# Fitting a minibinder to a short-chain dehydrogenase

A tryptophan, bearing the largest ring system of any amino acid, sits in a helix of our target, an NAD(P)-dependent dehydrogenase of the short-subunit alcohol dehydrogenase family from Actinomycetes. The site around it mixes hydrophobic side chains, loop backbone and charged residues. What should a binder set against such a surface?

The target sequence: MSELTGKTALVTGGTSGIGRATAITLAARGAHVVISGRNPERGAEVVEKIKADGGAARFVAADLTSEDDVRRLAQEAGEVDILVNSAGAGAFGPSASFTTEQYNTLFDSNVRAIFLLTAALAPKMAERGGGSVINVSSGSAVLGDDNNAIYVATKGAVNAITRAFAAEYGPANVRVNAVSPGPTYTSAPAMWLDRYIDLIPLRRVGQPQDVAEVIAFLAGPGGSYVNATVIPVDGGLTAVEPPKPPVQTTGWIQNA

The starting design, a helical minibinder of 81 residues: SRRERREELERLEDMIEEGESFVQRVQDADDDDDLADLLGVDDDDDDLDDEDVDEYLFSIQQLISFARREYRRLAAEEARE

The two are predicted to dock like this:
Amino acid sequence: MSELTGKTALVTGGTSGIGRATAITLAARGAHVVISGRNPERGAEVVEKIKADGGAARFVAADLTSEDDVRRLAQEAGEVDILVNSAGAGAFGPSASFTTEQYNTLFDSNVRAIFLLTAALAPKMAERGGGSVINVSSGSAVLGDDNNAIYVATKGAVNAITRAFAAEYGPANVRVNAVSPGPTYTSAPAMWLDRYIDLIPLRRVGQPQDVAEVIAFLAGPGGSYVNATVIPVDGGLTAVEPPKPPVQTTGWIQNA
Amino acid sequence: SRRERREELERLEDMIEEGESFVQRVQDADDDDDLADLLGVDDDDDDLDDEDVDEYLFSIQQLISFARREYRRLAAEEARE
């Protein structure tokens, strides 16, 4: 519970989903958490939740599609020991229908923002003796999802940036890793996700907390030799053949 | 068995079609009331967060893509036998 005492964490996308769960989890482990997002009302709700639980947090509004907002966020976050890049946006449709503006917007929020924040904060972490950067990627980069090719491309870029920054900042004890979540519940009702649990080896859809726990592990002393990796948190979805459905052939044979 | 494989191919195909139809309907929803109905939330829920909807669709899309990959693998096995 106190393993992150004295540490400051910046969590982008911290008002919903995995980012919210991560902010709450890091705060519960003693970190002071700076939460970033677009919606100040939702940001205040997360800060209030963390404070009610006995933790410390504050909110900084930022639009990650804005280069100016990203640079301001890096300054306003102060001395950051842990950077969690959890914000992201998507676009769905056939590749031929995407506009250049959609492409630029997704790359600005999902790739450039991560690059600029890390480039601004990691050297400062290095000056203080180390730090941890965790990027939230996606199993989509491994599976090659159709219908969202821009998003898939951005998450492939995140995986590559993770390795590049790990190489650059590793000598200064700044670790850079990614988590690759599988299907994960949000606050939206999950009925359609439950239809597909047979495809997941663990036979359940993930919770934001499942991913947050791995992020907290990477951020803390337990992750001190983990660097340059993309860790699947997907119930086995991307690594193994799905279990074959149970077929009760003896139970379906007539005349038995 | 070959019969078990054919049944799984049909199941995967159905899952893929159903999921793609759902993603399209969510993307095509004209207003928050239609979106709320599709997602099974309260009609008055004006606080439906675009990031939560996007993450939900990403999760469905991952499962569709895995199902396609598995379909191709099993179909290749079917063709060899």

Every structure and outcome here is computed, and none has been confirmed by experiment. Each mutant is made from the current lead, the best design so far, and compared with it. All swaps are in the binder.

## p.Glu51Lys/p.Ser59Gly

If we built p.Glu51Lys/p.Ser59Gly, would it beat the starting design? Probably not; it is predicted to fall short.

Both positions lie in the binder's third helix. Glu51 hydrogen-bonds to target Ser16, while Ser59 nestles against target Pro183 and Leu193 and bonds to the backbone of Thr184. Lysine reverses a charge, and glycine removes a hydroxyl and tends to loosen helices. Either could matter, but the mutant cannot be placed reliably on the target, so its contacts are unknown.

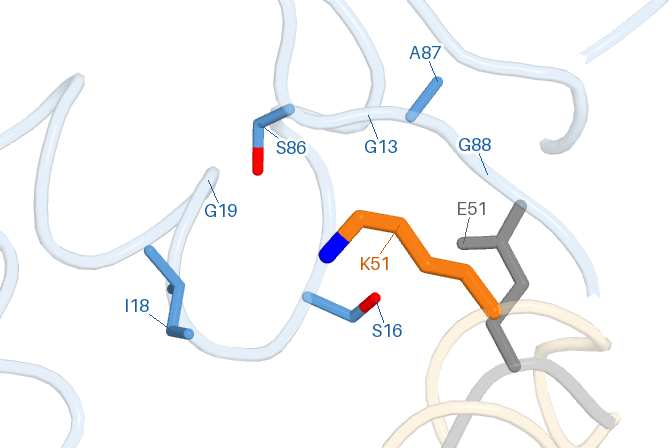
The p.Glu51Lys swap near target Ser16 and Ile18, with the old side chain gray, the new one orange and target residues blue. Throughout, dashed lines are the polar contacts of just the one model drawn; the text goes by what most predictions agree on, which may be fewer bonds.

## p.Phe22Val/p.Ser59Lys

What should we expect from p.Phe22Val/p.Ser59Lys? The prediction is diminished binding.

Phe22, in the binder's first helix, rests on that target tryptophan, Trp192. Valine shrinks this side chain, while lysine puts a long, charged one where serine fitted. Again no trustworthy bound arrangement emerges. Both mutants that replace binder Ser59 lose, suggesting a need for a small hydrogen-bonding residue, although neither isolates it.

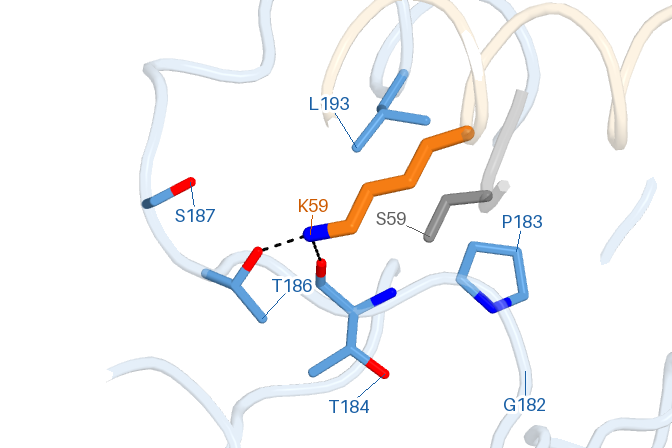
The p.Ser59Lys swap among target Pro183, Thr184 and Leu193.

## p.Ser65Val/p.Ala67Phe

Can p.Ser65Val/p.Ala67Phe out-bind the current lead? No, its computed binding is weaker.

Farther along the third helix, binder Ser65 hydrogen-bonds to target Asp145, and binder Ala67 just grazes target Leu199. Valine has no hydroxyl to offer the carboxylate, and phenylalanine may be too bulky. The modelled complex is too uncertain to tell these explanations apart.

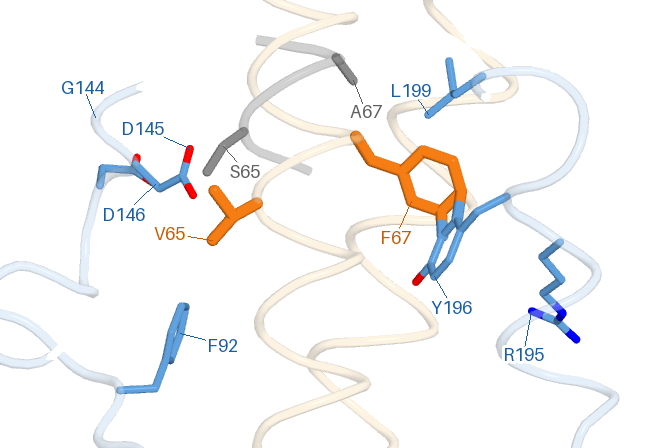
The p.Ser65Val/p.Ala67Phe swaps with target Asp145, Tyr196 and Leu199.

## p.Leu39Gln/p.Leu57Tyr

Does p.Leu39Gln/p.Leu57Tyr help, hurt or do neither? It is predicted to hurt, so we keep the starting design.

Binder Leu39, in the second helix, brushes target Pro189, and binder Leu57, in the third, lies against target Phe92. Both swaps bring polar groups toward nonpolar partners, and tyrosine adds bulk. That may be the trouble, but we have no dependable placement of the mutant to inspect.

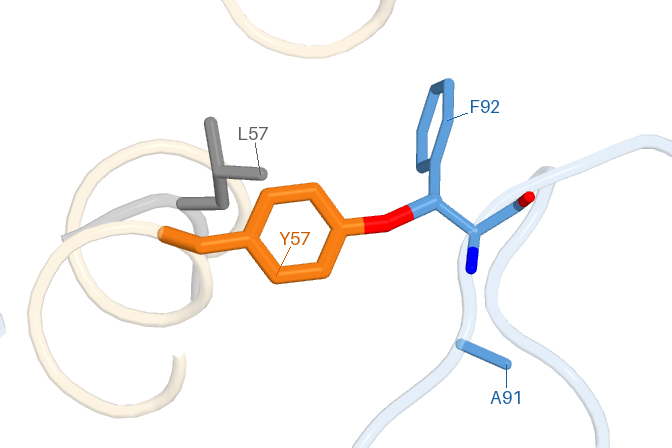
The p.Leu57Tyr swap beside target Ala91 and Phe92.

## p.Phe58Ile

Suppose we made p.Phe58Ile: would it bind better than the current lead? Most likely yes, by prediction, and the swap is carried forward.

In the third helix, Phe58 presses against target Gly90, Phe92 and Tyr151. Isoleucine keeps the aromatic partners. Elsewhere, binder Val23 now reaches target Phe92, and binder Asp49 hydrogen-bonds to target Ser16. A smaller hydrophobic side chain plausibly lets the binder settle more comfortably.

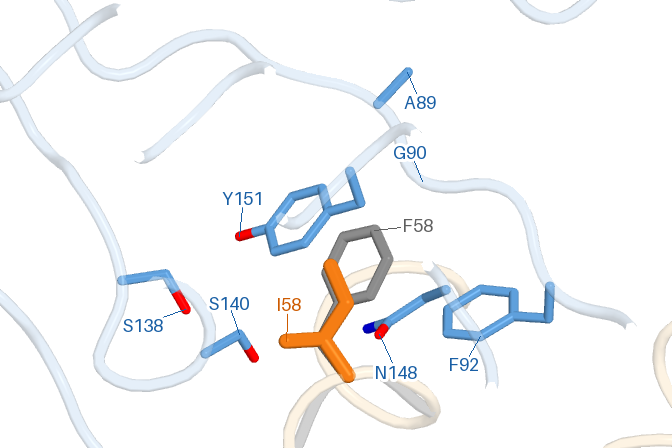
The p.Phe58Ile swap among target Gly90, Phe92 and Tyr151.

## p.Tyr56Trp/p.Leu57Ile

What is the expected effect of p.Tyr56Trp/p.Leu57Ile? Probably unchanged binding, so neither swap is kept.

Tyr56, also in the third helix, lies against target Ala188, Ala190, Trp192 and Leu193 and bonds to the backbone of Pro189 and Trp192. Tryptophan preserves most of this, losing the Ala190 contact and the Trp192 bond. Isoleucine meets target Phe92 as leucine did. The binder shifts, its Glu51 gaining a hydrogen bond to target Thr15 and its Arg11 losing a salt bridge to target Asp198. Such trades may simply cancel.

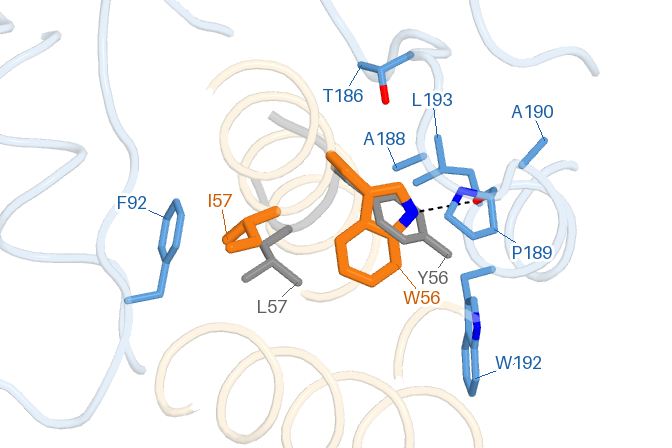
The p.Tyr56Trp/p.Leu57Ile swaps with target Phe92, Pro189, Trp192 and Leu193.

## p.Gly40Ala/p.Gln61Arg

Can p.Gly40Ala/p.Gln61Arg overtake the current lead? No, it is modelled to bind less well.

Binder position 40, in a loop, only skims the target with either residue. In the third helix, Gln61 touches target Asp145 and hydrogen-bonds to Asn147. Arginine gives up Asn147 for contact with target Phe92, plus a salt bridge and a backbone bond to Asp146. That sounds attractive, but binder Val23 leaves target Phe92, and hydrogen bonds to target Ser16 and Thr186 disappear. Accommodating the longer side chain may cost more than it earns, though the alanine could share the blame.

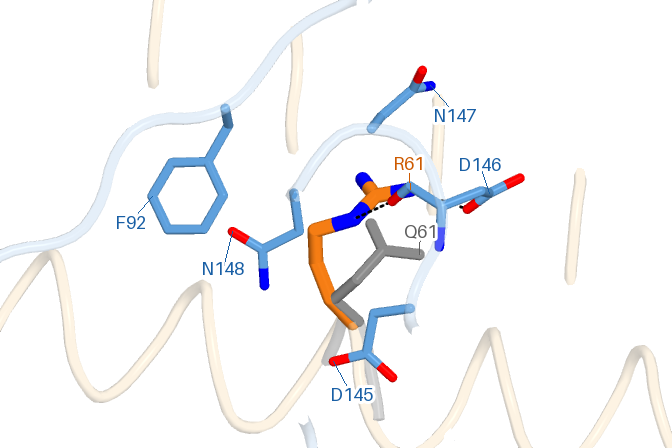
The p.Gln61Arg swap near target Phe92, Asp145, Asp146 and Asn147.

## p.Tyr56Phe/p.Ile60Leu

How would you rate p.Tyr56Phe/p.Ile60Leu: helpful, harmful or neutral? Helpful, says the prediction, and both swaps join the current lead.

Without its hydroxyl, binder residue 56 loses its bonds to the target backbone but still lies against Ala188, Trp192 and Leu193. One helical turn along, binder Ile60 touched only target Trp192, whereas leucine also reaches Leu193 and Tyr196. Broader hydrophobic packing may outweigh the lost hydrogen bonds, but we cannot credit either swap alone.

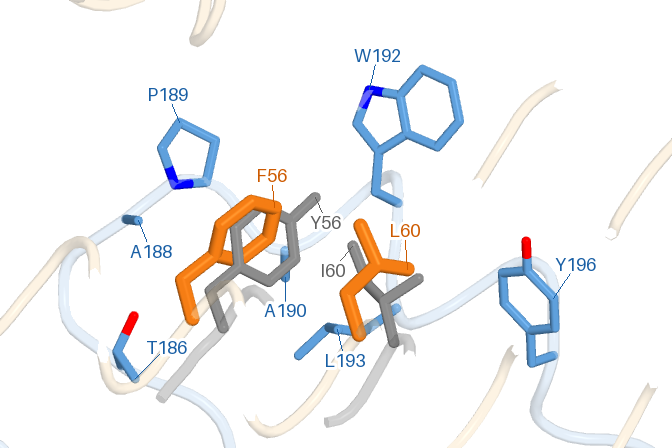
The p.Tyr56Phe/p.Ile60Leu swaps with target Ala188, Trp192, Leu193 and Tyr196.

## p.Leu39Met

Would p.Leu39Met, once built, beat the current lead? Probably not; they are predicted to be even, and leucine stays.

Flexible methionine turns the second helix's glancing touch on target Pro189 into real packing. Meanwhile binder Asp54 loses its hydrogen bond to the backbone of target Gly90, perhaps offsetting the gain.

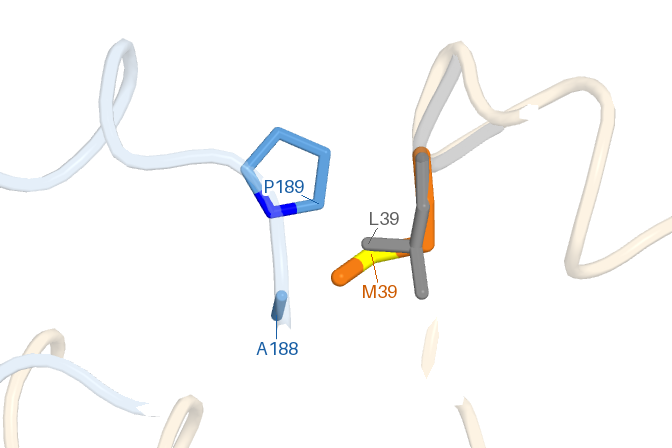
The p.Leu39Met swap beside target Ala188 and Pro189.

## p.Gln27Tyr/p.Leu57Ile

What happens to predicted binding with p.Gln27Tyr/p.Leu57Ile? It probably weakens.

Both positions still contact target Phe92, but Gln27, in the first helix, also hydrogen-bonded to that residue's backbone, and tyrosine does not. Binder Val23 loses Phe92 too. Since p.Leu57Ile appeared earlier in a neutral pair, suspicion falls on losing the glutamine, though the backgrounds differ.

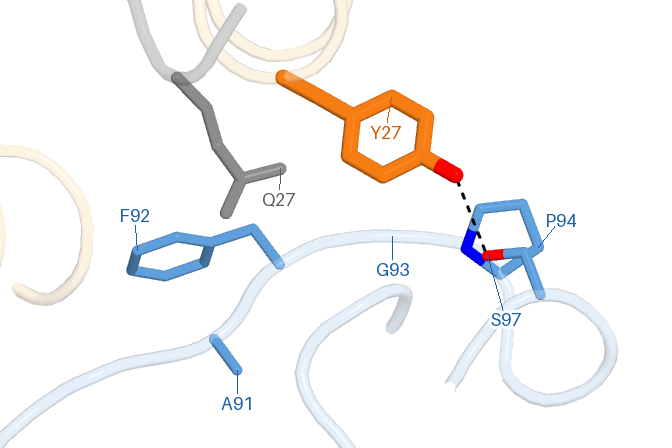
The p.Gln27Tyr swap near target Ala91, Phe92 and Gly93.

## p.Asp54Glu

Can p.Asp54Glu out-bind the current lead? No, the computed result is a tie, so aspartate remains.

This third-helix swap lengthens the side chain while keeping its charge. The bond to the backbone of target Gly90 survives, and a contact with target Ala89 appears. Either acid seems adequate, and the extra contact brings no evident benefit.

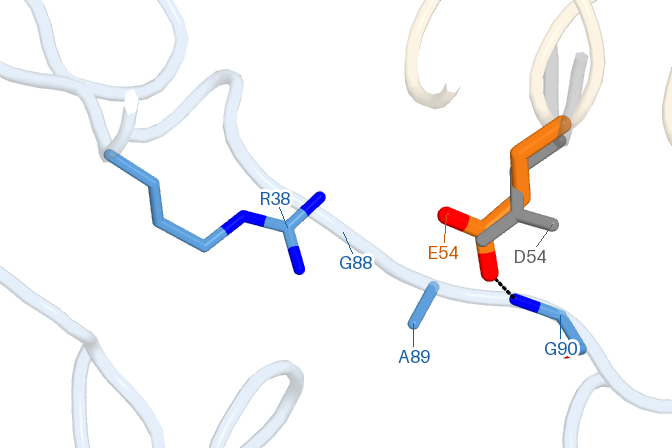
The p.Asp54Glu swap with target Arg38, Ala89 and Gly90.

## p.Leu57Trp

Does p.Leu57Trp help, hurt or make no difference? It hurts predicted binding severely.

Tryptophan still lies against target Phe92, so look at the neighbors. Binder Gln27 loses its bond to the Phe92 backbone, binder Leu60 leaves target Trp192, and binder Gln61 loses its bond to the backbone of target Asp146. New contacts with target Leu199 and Thr186 do not compensate. The large ring probably pushes surrounding residues out of position, which would also fit the earlier loss with tyrosine here.

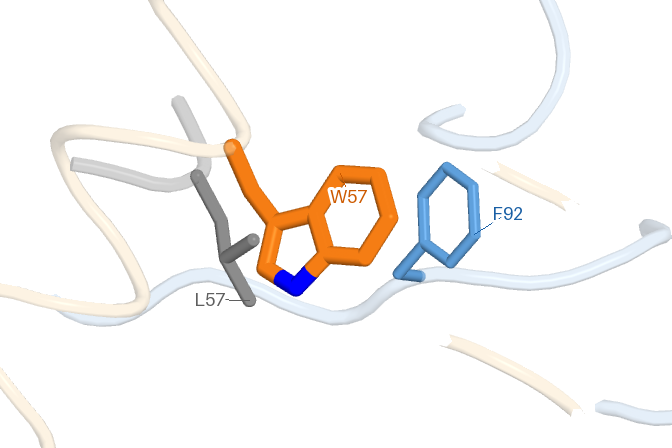
The p.Leu57Trp swap beside target Phe92.

## p.Gly19Met/p.Leu63Trp

If we made p.Gly19Met/p.Leu63Trp, would it surpass the current lead? Probably not; it is expected to fall far short.

Gly19, in the first helix, barely reaches target Trp192 and Tyr196, and methionine now presses on Trp192. Leu63, in the third, sits among target Pro183, Leu193, Tyr196 and Ile200; tryptophan keeps them all and adds a bond to the Leu193 backbone. Farther away, however, binder Asp49 stops packing against target Arg42, and binder Glu51 loses its bond to target Ser16. Added bulk at either position may disturb how the whole binder sits.

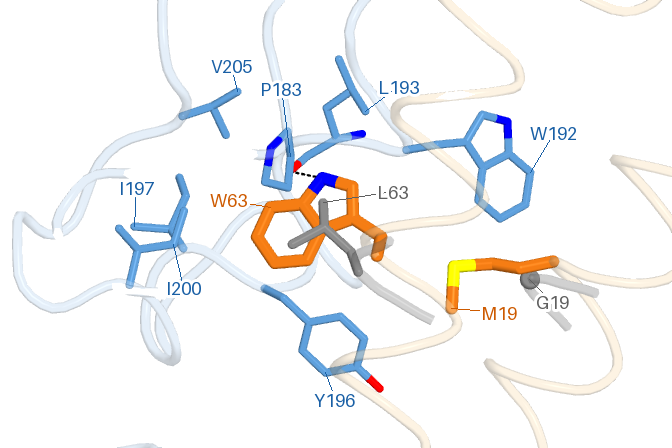
The p.Gly19Met/p.Leu63Trp swaps among target Pro183, Trp192, Leu193, Tyr196 and Ile200.

## p.Phe22Val

What do you expect from p.Phe22Val alone? Binding is predicted to stay about the same, and the swap is not kept.

Valine still touches target Trp192, so an aromatic ring appears unnecessary at this first-helix position. That points toward lysine as the problem in p.Phe22Val/p.Ser59Lys, although the current lead has changed since then.

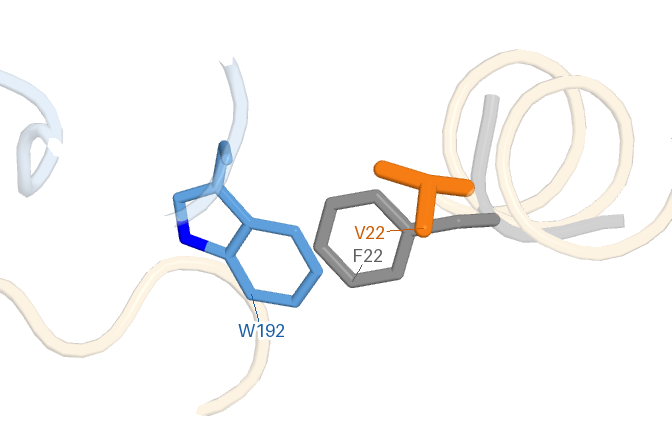
The p.Phe22Val swap beside target Trp192.

## p.Phe22Leu/p.Arg68Lys

Can p.Phe22Leu/p.Arg68Lys bind better than the current lead? Yes, in the prediction it can, and both swaps are carried forward.

Leucine maintains the contact with target Trp192. In the third helix, Arg68 formed a salt bridge with target Asp146, whereas lysine pairs with both Asp145 and Asp146. Fuller engagement of this acidic loop is a plausible reason, even though binder Glu20 now sits near the like charge of target Asp145. The leucine may contribute too.

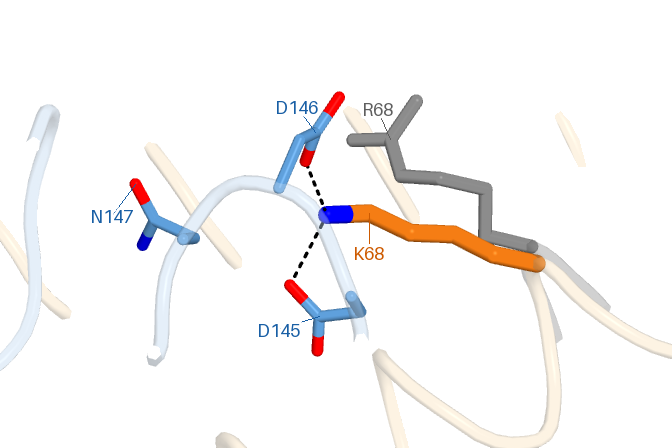
The p.Arg68Lys swap with target Asp145, Asp146 and Asn147.

## p.Leu22Met/p.Gln27Glu

Is p.Leu22Met/p.Gln27Glu helpful, harmful or neutral? It is computed to be harmful.

Methionine touches target Trp192, like the other residues modelled there. Glutamate, however, lacks glutamine's amide hydrogen donor; it loses the bond to the backbone of target Phe92 and scarcely meets that residue. Binder Val23 also loses Phe92. This echoes the tyrosine mutant and suggests that the amide matters, though binder Gln27 is never changed alone.

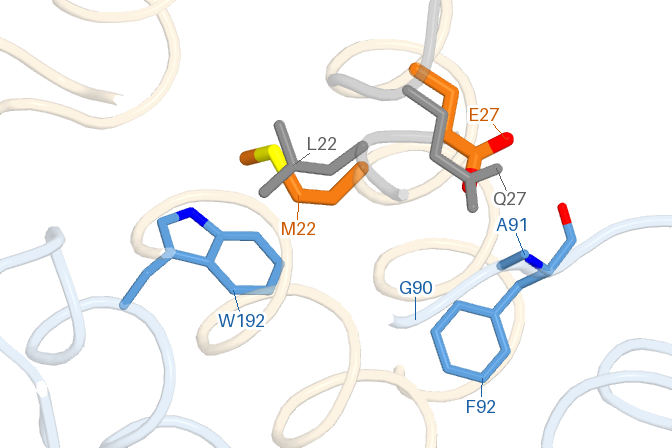
The p.Leu22Met/p.Gln27Glu swaps with target Phe92 and Trp192.

## What does this target want?

The best design overall is p.Phe22Leu/p.Tyr56Phe/p.Phe58Ile/p.Ile60Leu/p.Arg68Lys. It is predicted to bind far better than the start, with a confidently modelled interface.

Its sequence: SRRERREELERLEDMIEEGESLVQRVQDADDDDDLADLLGVDDDDDDLDDEDVDEFLISLQQLISFAKREYRRLAAEEARE

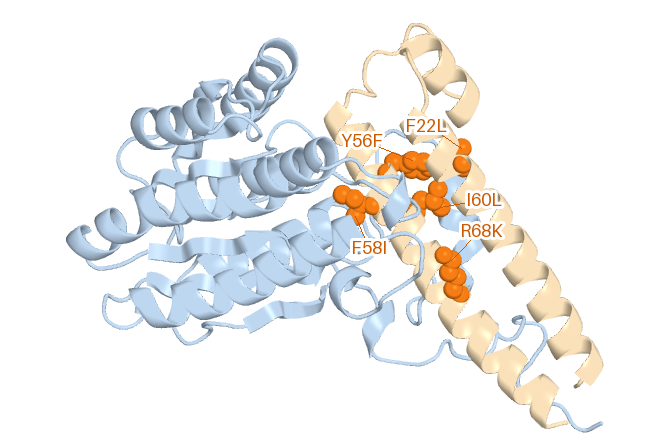
The whole final complex, with the target pale blue, the binder pale orange and side chains that differ from the start as orange spheres.

The predictions favor an interface carried by the binder's third helix, with hydrophobic side chains sized to fit. Binder Leu57 and Ile58 meet target Phe92, while binder Phe56, Leu60 and Leu63 cover the target stretch bearing Trp192, Leu193 and Tyr196. From the first helix, binder position 22 needs no ring to reach Trp192.

Around this core, they favor retaining binder Gln27 and Ser59, which bond to the target backbone, and binder Gln61 and Ser65, which join Lys68 at the target's acidic loop. These preferences are inferred from paired swaps.

They disfavor added bulk at binder position 57 and enlarging positions 19 and 63 together. Above all, they warn against gaining a local contact at the expense of the fit around it.